# Side-chain swaps in a minibinder against YbeY

The target is the endoribonuclease YbeY from Mycoplasma: MHLSILNPLSYPLPPTLYDRLEVIYAHLKERFLIPDCEVELAIVHEEEIRRLNATYRNQDKVTDVLSFPVKTESHESFLGAIYFCYSEVINRNEDFLSGFCYLFIHSFLHLLGYEHSEEMFSLQDEIFSKFF

The starting design is a 78-residue minibinder: DDDDDDDDDDDEEEKEMIKAFLDLLRAFEKIAKRMKEAAKSEGNPELQELYKALLELYEAIVDLRFAMGDPVFEFAKH

Co-folded model of the target and the binder:
């Protein structure tokens, strides 16, 4: 199980966050038949996520999450990176733990190549309901 | 050393690069946490400046990882 959580600014996180993410990740790997590989999770401030969004998405604005998938042939060891904006997760969700996990599921589907669609949103809500 | 799997060598270099960047970012994260605690508890302006410099270096390493990983990453184009 290889979730790397990078939190260089030392934002406070729920003590159970890592364990909850690992349980969700185990479910996702089984459901989508994904090999045992690493996913990078990073928690950043507003200026950094705005910079990343502008540089790699051509959108000069703050967002709550950005996904950086890797090509499918590279999925043997690494699926990609997910960057979370701490303040936006706080501001857009009543509960940080469930909000973070919801965005993780959403972003994980992007790492698998899903685009926004009714199929994707239904799938993400179904998966979320198994854990919350 | 099996020559029939030359593609395995390219995969090993990619795995090593990804792993090296993750290990580097983790090491910087550990150092950043220690420095933030020290700068805060001592109220030392020199430690606060060093902490800021470390965070700038961390962000530059993130940029370098994306630049070197550009052939590997699929950036969203929406």
């Amino acid at each position: 199980m290889h979730l790397s959580i990078l939190n260089p600014l030392s934002y406070p996180l729920p003590p159970t966050l890592y364990d909850r993410l690992e349980v969700i990740y185990a479910h996702l790997k089984e459901r989508f038949l994904i090999p045992d590989c690493e996913v990078e999770l990073a928690i950043v401030h507003e200026e950094e996520i705005r910079r990343l969004n502008a540089t790699y998405r051509n959108q000069d604005k703050v967002t709550d999450v950005l996904s950086f998938p890797v090509k499918t042939e590279s999925h043997e060891s690494f699926l990609g990176a997910i960057y979370f904006c701490y303040s936006e997760v706080i501001n857009r969700n009543e509960d940080f733990l469930s909000g973070f996990c919801y965005l993780f599921i959403h972003s994980f589907l992007h790492l698998l190549g899903y685009e926004h669609s009714e199929e994707m949103f239904s799938l993400q809500d179904e998966i979320f309901s198994k854990f919350f | 050393d099996d020559d029939d799997d030359d593609d395995d060598d390219d995969d090993e270099e990619e795995k090593e690069m990804i792993k090296a960047f993750l290990d580097l970012l983790r090491a910087f994260e550990k150092i950043a946490k220690r420095m933030k605690e020290a700068a805060k508890s001592e109220g030392n302006p020199e430690l606060q400046e060093l902490y800021k410099a470390l965070l700038e270096l961390y962000e530059a390493i993130v940029d370098l990882r994306f630049a070197m990983g550009d052939p590997v990453f699929e950036f969203a184009k929406h």

The binder presents two helices and a C-terminal tail. Helix 1 runs past the target's acidic Glu38 and Glu40 toward its Asn7–Ser10 loop. Helix 2 returns from that loop to the target's aromatic Tyr56, Phe68 and Tyr83, and the tail follows target Pro69–Lys71.

Every structure and every effect on binding described here comes from computation, not experiment. Each step makes one or more swaps in the template, the best design so far, which changes only when a variant beats it.

## Step 1: Glu74Gly

In the binder's tail, Glu74 forms a backbone hydrogen bond with target Pro69 and rests against Val70 and Lys71. Glycine here is predicted to weaken binding. No reliable pose emerges, but added flexibility may make the backbone pairing harder to hold.

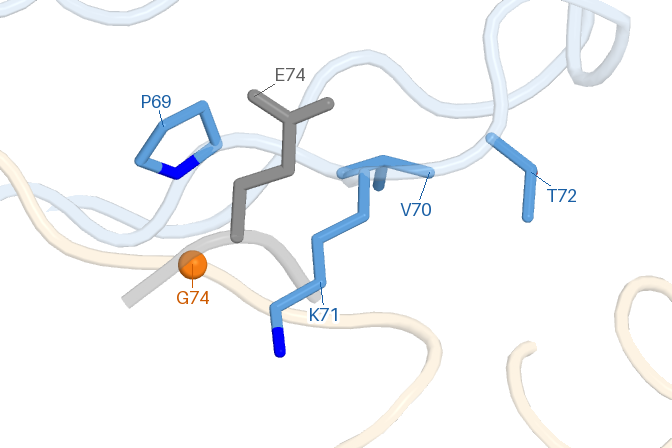
Glu74Gly near target Pro69–Thr72, with the old residue gray, the new one orange and the target's residues blue. These views use one predicted model apiece and draw its polar contacts as dashes; only those that persist from model to model count as bonds in the text.

## Step 2: Leu55Tyr

Leu55, on helix 2, lies against target Pro8 and Leu9. The tyrosine variant comes out behind in the prediction. Its placement is uncertain; the larger ring may fit poorly beside this loop.

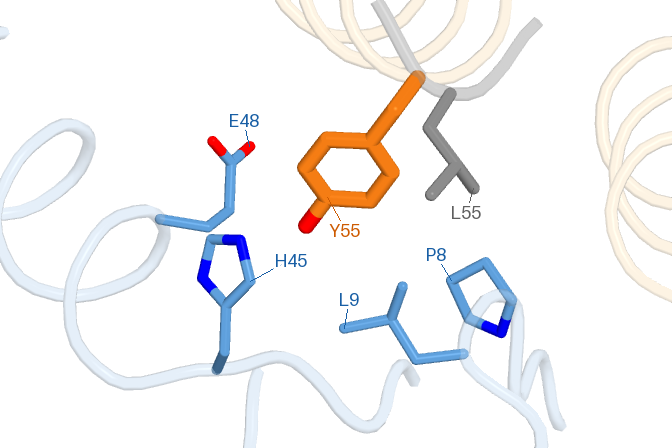
Leu55Tyr with target Pro8, Leu9, His45 and Glu48.

## Step 3: Ala32Asp

Ala32, on helix 1, touches target Pro8. Aspartate is strongly disfavored by the calculation. The new contacts are unresolved, but a charge pressed against proline's nonpolar ring would probably lose water without gaining a partner.

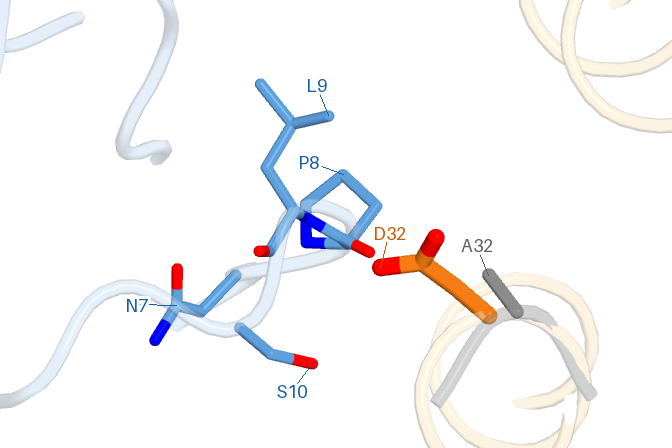
Ala32Asp, overlaid on the template's pose, beside target Asn7–Ser10.

## Step 4: Ala76Arg

The tail's Ala76 sits against target Arg57. With arginine, predicted binding is essentially unchanged, so the template keeps alanine. The longer side chain still meets Arg57 and finds no further partner.

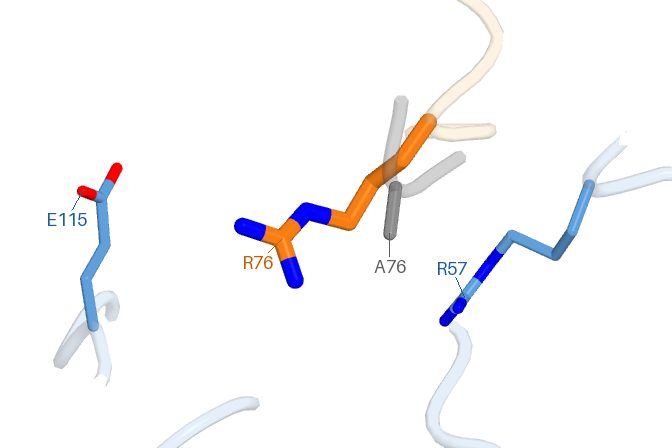
Ala76Arg with target Arg57 and Glu115.

## Step 5: Val72Gly/Phe73Leu/Glu74Asp

Binder Val72 and Glu74 pair their backbones with target Lys71 and Pro69, while binder Phe73 contacts target Phe68, Val70 and Phe78. The predicted effect of the three swaps is strongly negative. There is no dependable pose, and although smaller side chains may loosen this stretch, no single swap can be blamed.

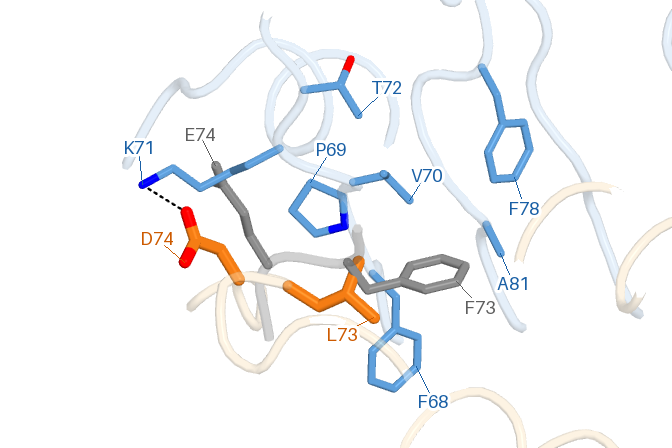
Phe73Leu and Glu74Asp near target Phe68–Thr72 and Phe78.

## Step 6: Glu29Leu/Glu59Ser/Val72Ile

Binder Glu29 lies along target Leu6–Pro8 and hydrogen-bonds to the Asn7 backbone. Binder Glu59 sits near the like-charged target Glu48, and binder Val72 meets target Val70 and Lys71. Together the swaps are predicted to diminish binding sharply. The pose is uncertain, but any relief of charge repulsion seems to be outweighed.

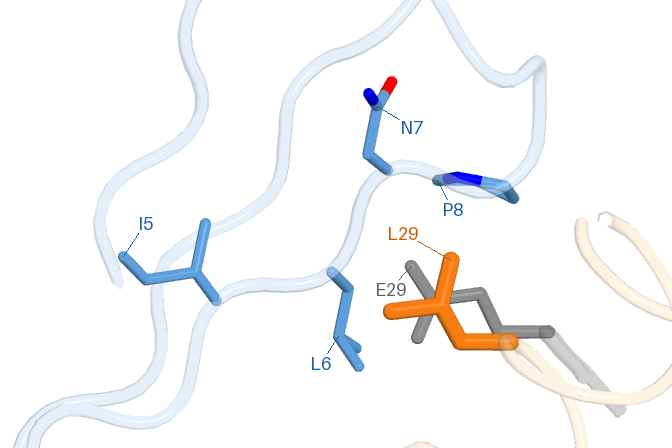
Glu29Leu beside target Ile5–Pro8.

## Step 7: Glu29Ile

Here only Glu29, the hydrogen-bond partner of target Asn7, changes. Isoleucine comes out far behind in the prediction. Its contacts cannot be read reliably, but a hydrocarbon side chain cannot accept a hydrogen bond, which may also bear on step 6.

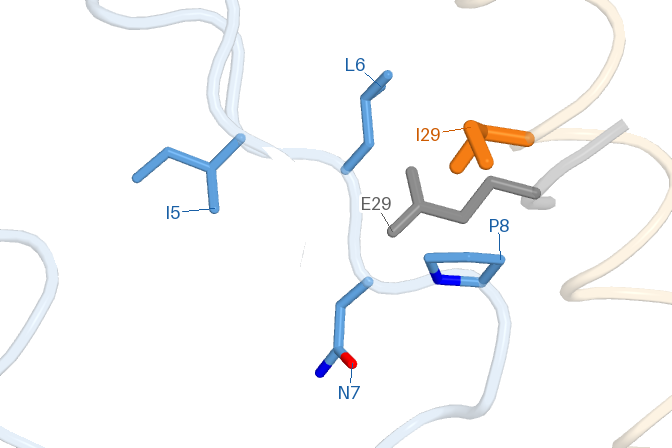
Glu29Ile beside target Ile5–Pro8.

## Step 8: Leu22His

Leu22, on helix 1, rests against target Glu38 and Glu40. Histidine is predicted to strengthen binding and enters the template.

His22 hydrogen-bonds to target Ser4, Glu38 and Glu40 and touches Phe78. A polar ring that can donate hydrogen bonds probably suits this acidic patch better than leucine does. Nearby, binder Lys19 gains a salt bridge to target Glu38, while binder Leu25 loses its packing against target Leu6 and binder Arg26 its hydrogen bond to target Ser4.

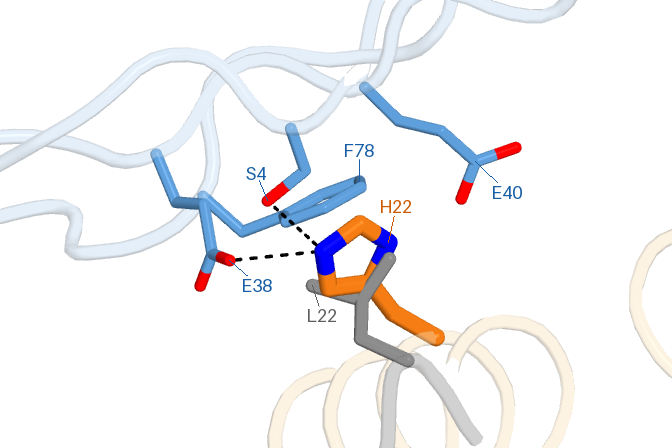
Leu22His among target Ser4, Glu38, Glu40 and Phe78.

## Step 9: Lys33Gln/Glu74Gly/His78Val

Binder Lys33 grazes target Asn7, Pro8 and Ser10, binder Glu74 pairs with target Pro69, and binder His78 just reaches target Asn58. The calculation strongly disfavors this combination and yields no trustworthy pose. Glu74Gly is a plausible contributor, given step 2, but the other swaps may add to the loss.

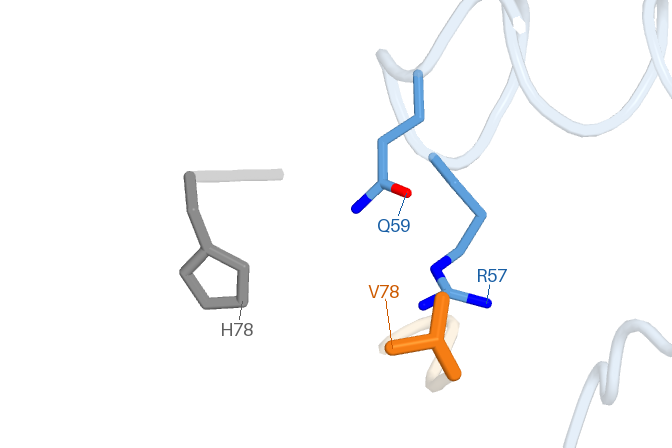
His78Val, overlaid on the template's pose, near target Arg57 and Gln59.

## Step 10: Phe66Leu

Phe66, on helix 2, nestles among target Leu52, Tyr56 and Phe68. Leucine is predicted to weaken binding greatly. The variant cannot be placed with confidence, but the result suggests that being hydrophobic is not enough at this position.

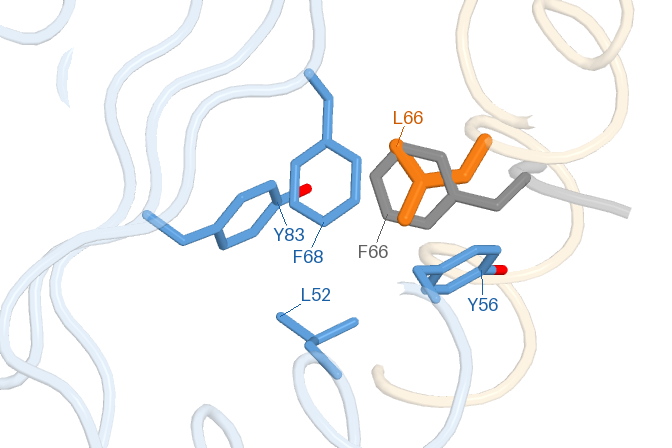
Phe66Leu with target Leu52, Tyr56, Phe68 and Tyr83.

## Step 11: Glu29Leu/Leu55Phe/Lys77Ser

Binder Glu29 and Leu55 both contact the target's loop around Pro8, whereas binder Lys77 has no steady partner. The predicted effect is negative and large. The geometry is unresolved, though the swaps repeat two possible liabilities: a nonpolar residue at 29 and a ring at 55.

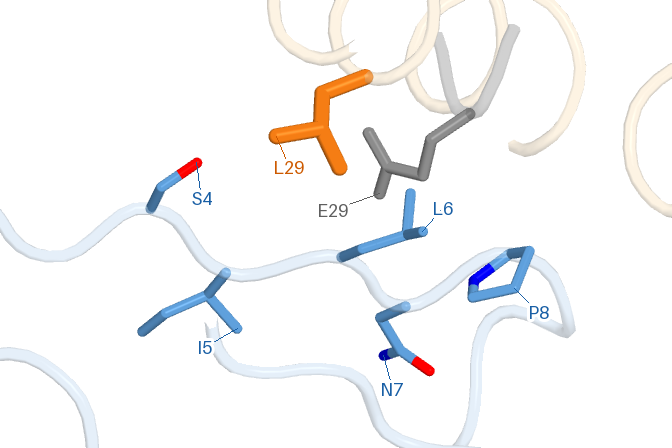
Glu29Leu alongside target Ser4–Pro8.

## Step 12: Asp1Asn/Glu29Asp/His78Val

Binder Asp1 makes no lasting contact, Glu29 bonds to the backbone of target Asn7, and binder His78 brushes target Asn58. This variant comes out ahead in the prediction, and all three swaps carry forward.

Asn1 remains unengaged, and Asp29 preserves the hydrogen bond with a shorter side chain. Val78 settles against target Arg57 and Thr63, its backbone hydrogen-bonding to target His106, His110 and His116. The rest of the tail shifts too: Lys77 pairs backbones with target Ser67, Ala76 reaches target Phe68, and Phe75 leaves target Tyr56 and Phe68.

This new seating may explain the gain. However, no swap is isolated, and His78Val also appears in the disfavored variant of step 9.

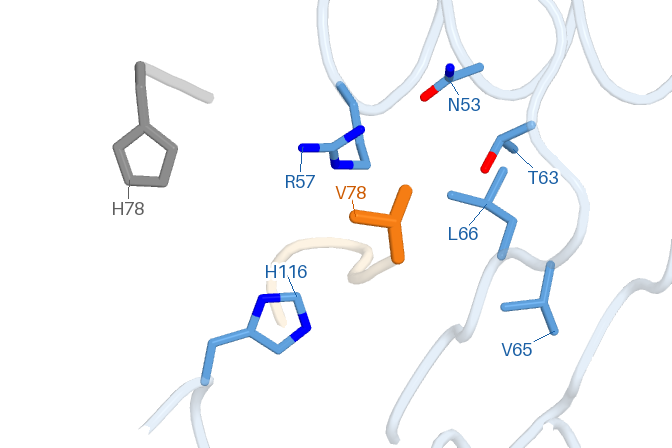
His78Val, with the earlier binder overlaid on the new pose, near target Arg57, Thr63 and His116.

## Step 13: Val62Met/Arg65Ala/Phe66Met

All three helix 2 residues contact target Tyr83. Arg65 also forms a salt bridge with target Glu40, and Phe66 meets target Leu52, Tyr56 and Phe68. Binding is predicted to diminish greatly. No clear pose results; losing the charge, losing the ring or enlarging position 62 could each contribute.

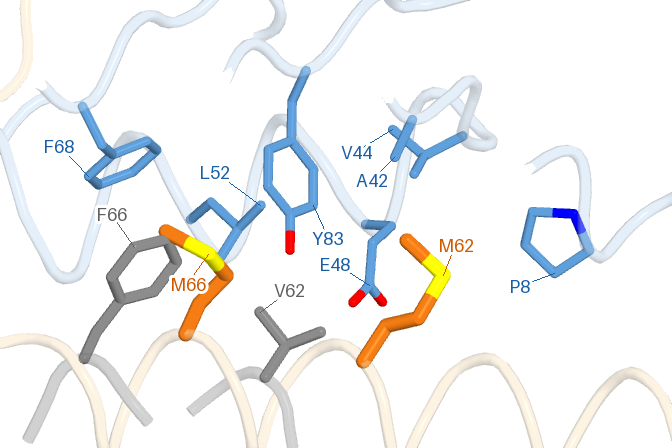
Phe66Met and Val62Met near target Glu48, Leu52, Phe68 and Tyr83.

## Step 14: Ala67Thr

Ala67, on helix 2, makes only glancing contact with target Tyr56. Threonine is predicted to boost binding and joins the template. It touches Tyr56 just as lightly, while the distant binder Lys15 gains contact with target Ser74. These contacts do not readily explain the gain.

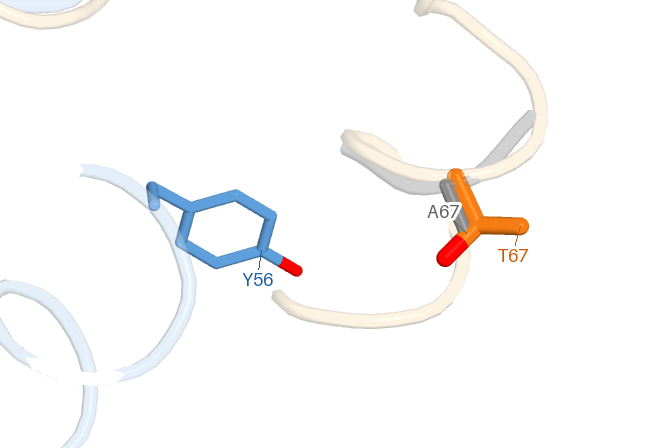
Ala67Thr beside target Tyr56.

## Step 15: Phe66Leu

In the current template, Phe66 lies against target Tyr56, Phe68 and Tyr83. Leucine is again strongly disfavored by the calculation. It keeps the first two contacts but misses Tyr83, which binder Val62 now touches, and binder Ala76 loses its backbone hydrogen bond to target Arg57. The broad phenyl ring probably fills this aromatic patch better.

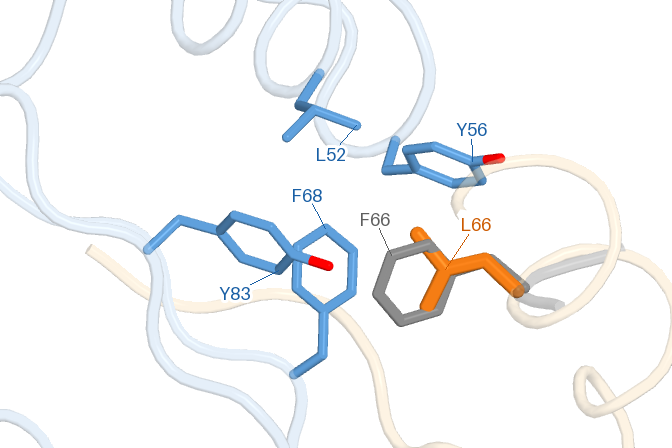
Phe66Leu among target Leu52, Tyr56, Phe68 and Tyr83.

## Step 16: Leu25Gln

Leu25, on helix 1, only skims target Leu6 and Glu40. Glutamine falls far behind in the prediction, with no reliable pose. Such light contacts do not account for the loss; perhaps leucine supports the binder's own fold.

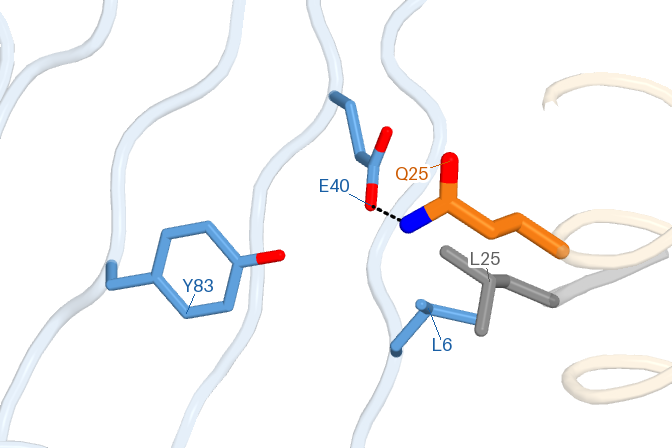
Leu25Gln with target Leu6, Glu40 and Tyr83.

## Step 17: Lys15Tyr/His22Leu/Val62Thr

Binder Lys15 touches target Ser74, binder His22 bonds to target Ser4, Glu38 and Glu40, and binder Val62 grazes target Leu52 and Tyr83. The set is predicted to weaken binding substantially.

Tyr15 meets target His75, Ser77 and Phe78, and Thr62 rests on target Tyr83. Leu22, however, makes none of histidine's hydrogen bonds, and binder Arg65 loses its bond to Tyr83. Reversing step 8 probably contributes, though its share cannot be separated.

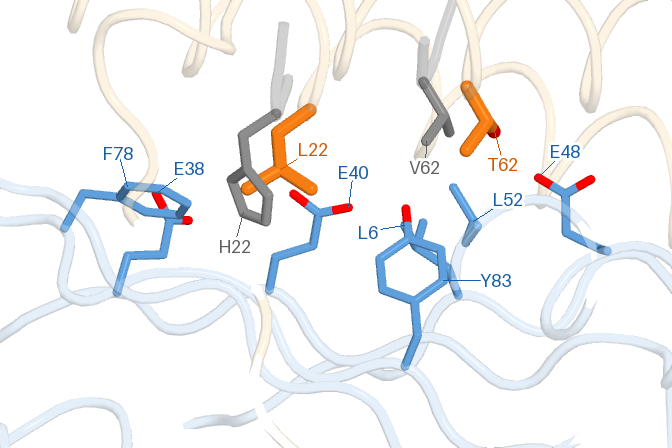
His22Leu and Val62Thr near target Glu38, Glu40, Leu52 and Tyr83.

## Step 18: Phe73Ala

The tail's Phe73 lies against target Phe68 and Val70. Alanine has a strongly negative predicted effect. It touches target Tyr56 instead, binder Pro71 and Val72 lose their backbone bonds to target Lys71, and binder Lys19 loses its salt bridge. The ring likely holds the neighboring backbone in register.

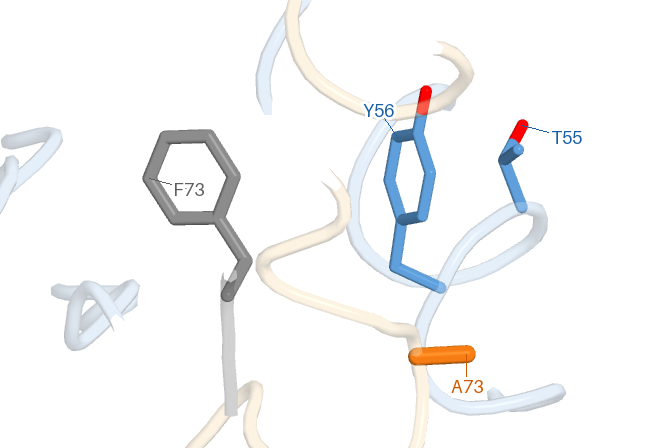
Phe73Ala, with the earlier binder overlaid on the new pose, near target Thr55 and Tyr56.

## The resulting design

The best design is the template from step 14, carrying Asp1Asn/Leu22His/Glu29Asp/Ala67Thr/His78Val. It comes out far ahead of the start in the prediction, and its interface is modelled with confidence.

Its sequence is: NDDDDDDDDDDEEEKEMIKAFHDLLRAFDKIAKRMKEAAKSEGNPELQELYKALLELYEAIVDLRFTMGDPVFEFAKV

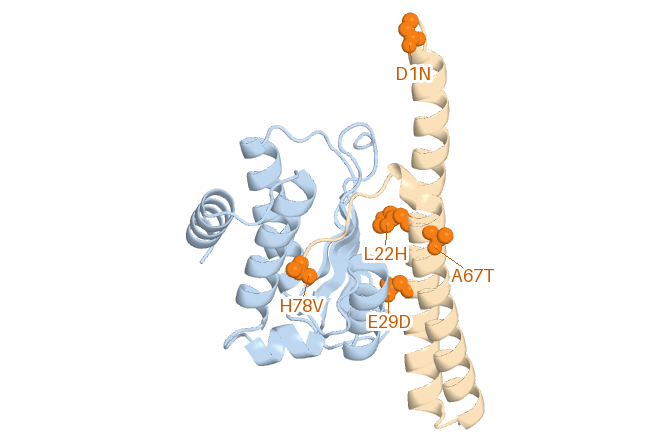
The final complex, with the target pale blue, the binder pale orange and side chains that differ from the start as orange spheres.

## What this target wants

On helix 1, the predictions favor histidine over leucine at 22, facing target Glu38 and Glu40, and a hydrogen-bond acceptor, aspartate or glutamate, at 29 for the backbone of target Asn7. Around target Pro8, they favor the binder's small Ala32 and aliphatic Leu55.

At the target's aromatic patch, they favor phenylalanine at binder positions 66 and 73. The best design also keeps Arg65 opposite target Glu40, has threonine at 67, and pairs its tail backbone with target Ser67, Pro69 and Lys71 before ending in valine.

The calculations argue against nonpolar residues at binder position 29, aspartate at 32, bulky rings at 55, smaller side chains at 66 or 73, and glycine at 74. They also favor keeping Leu25, a reminder that a residue with little target contact is not necessarily free to change.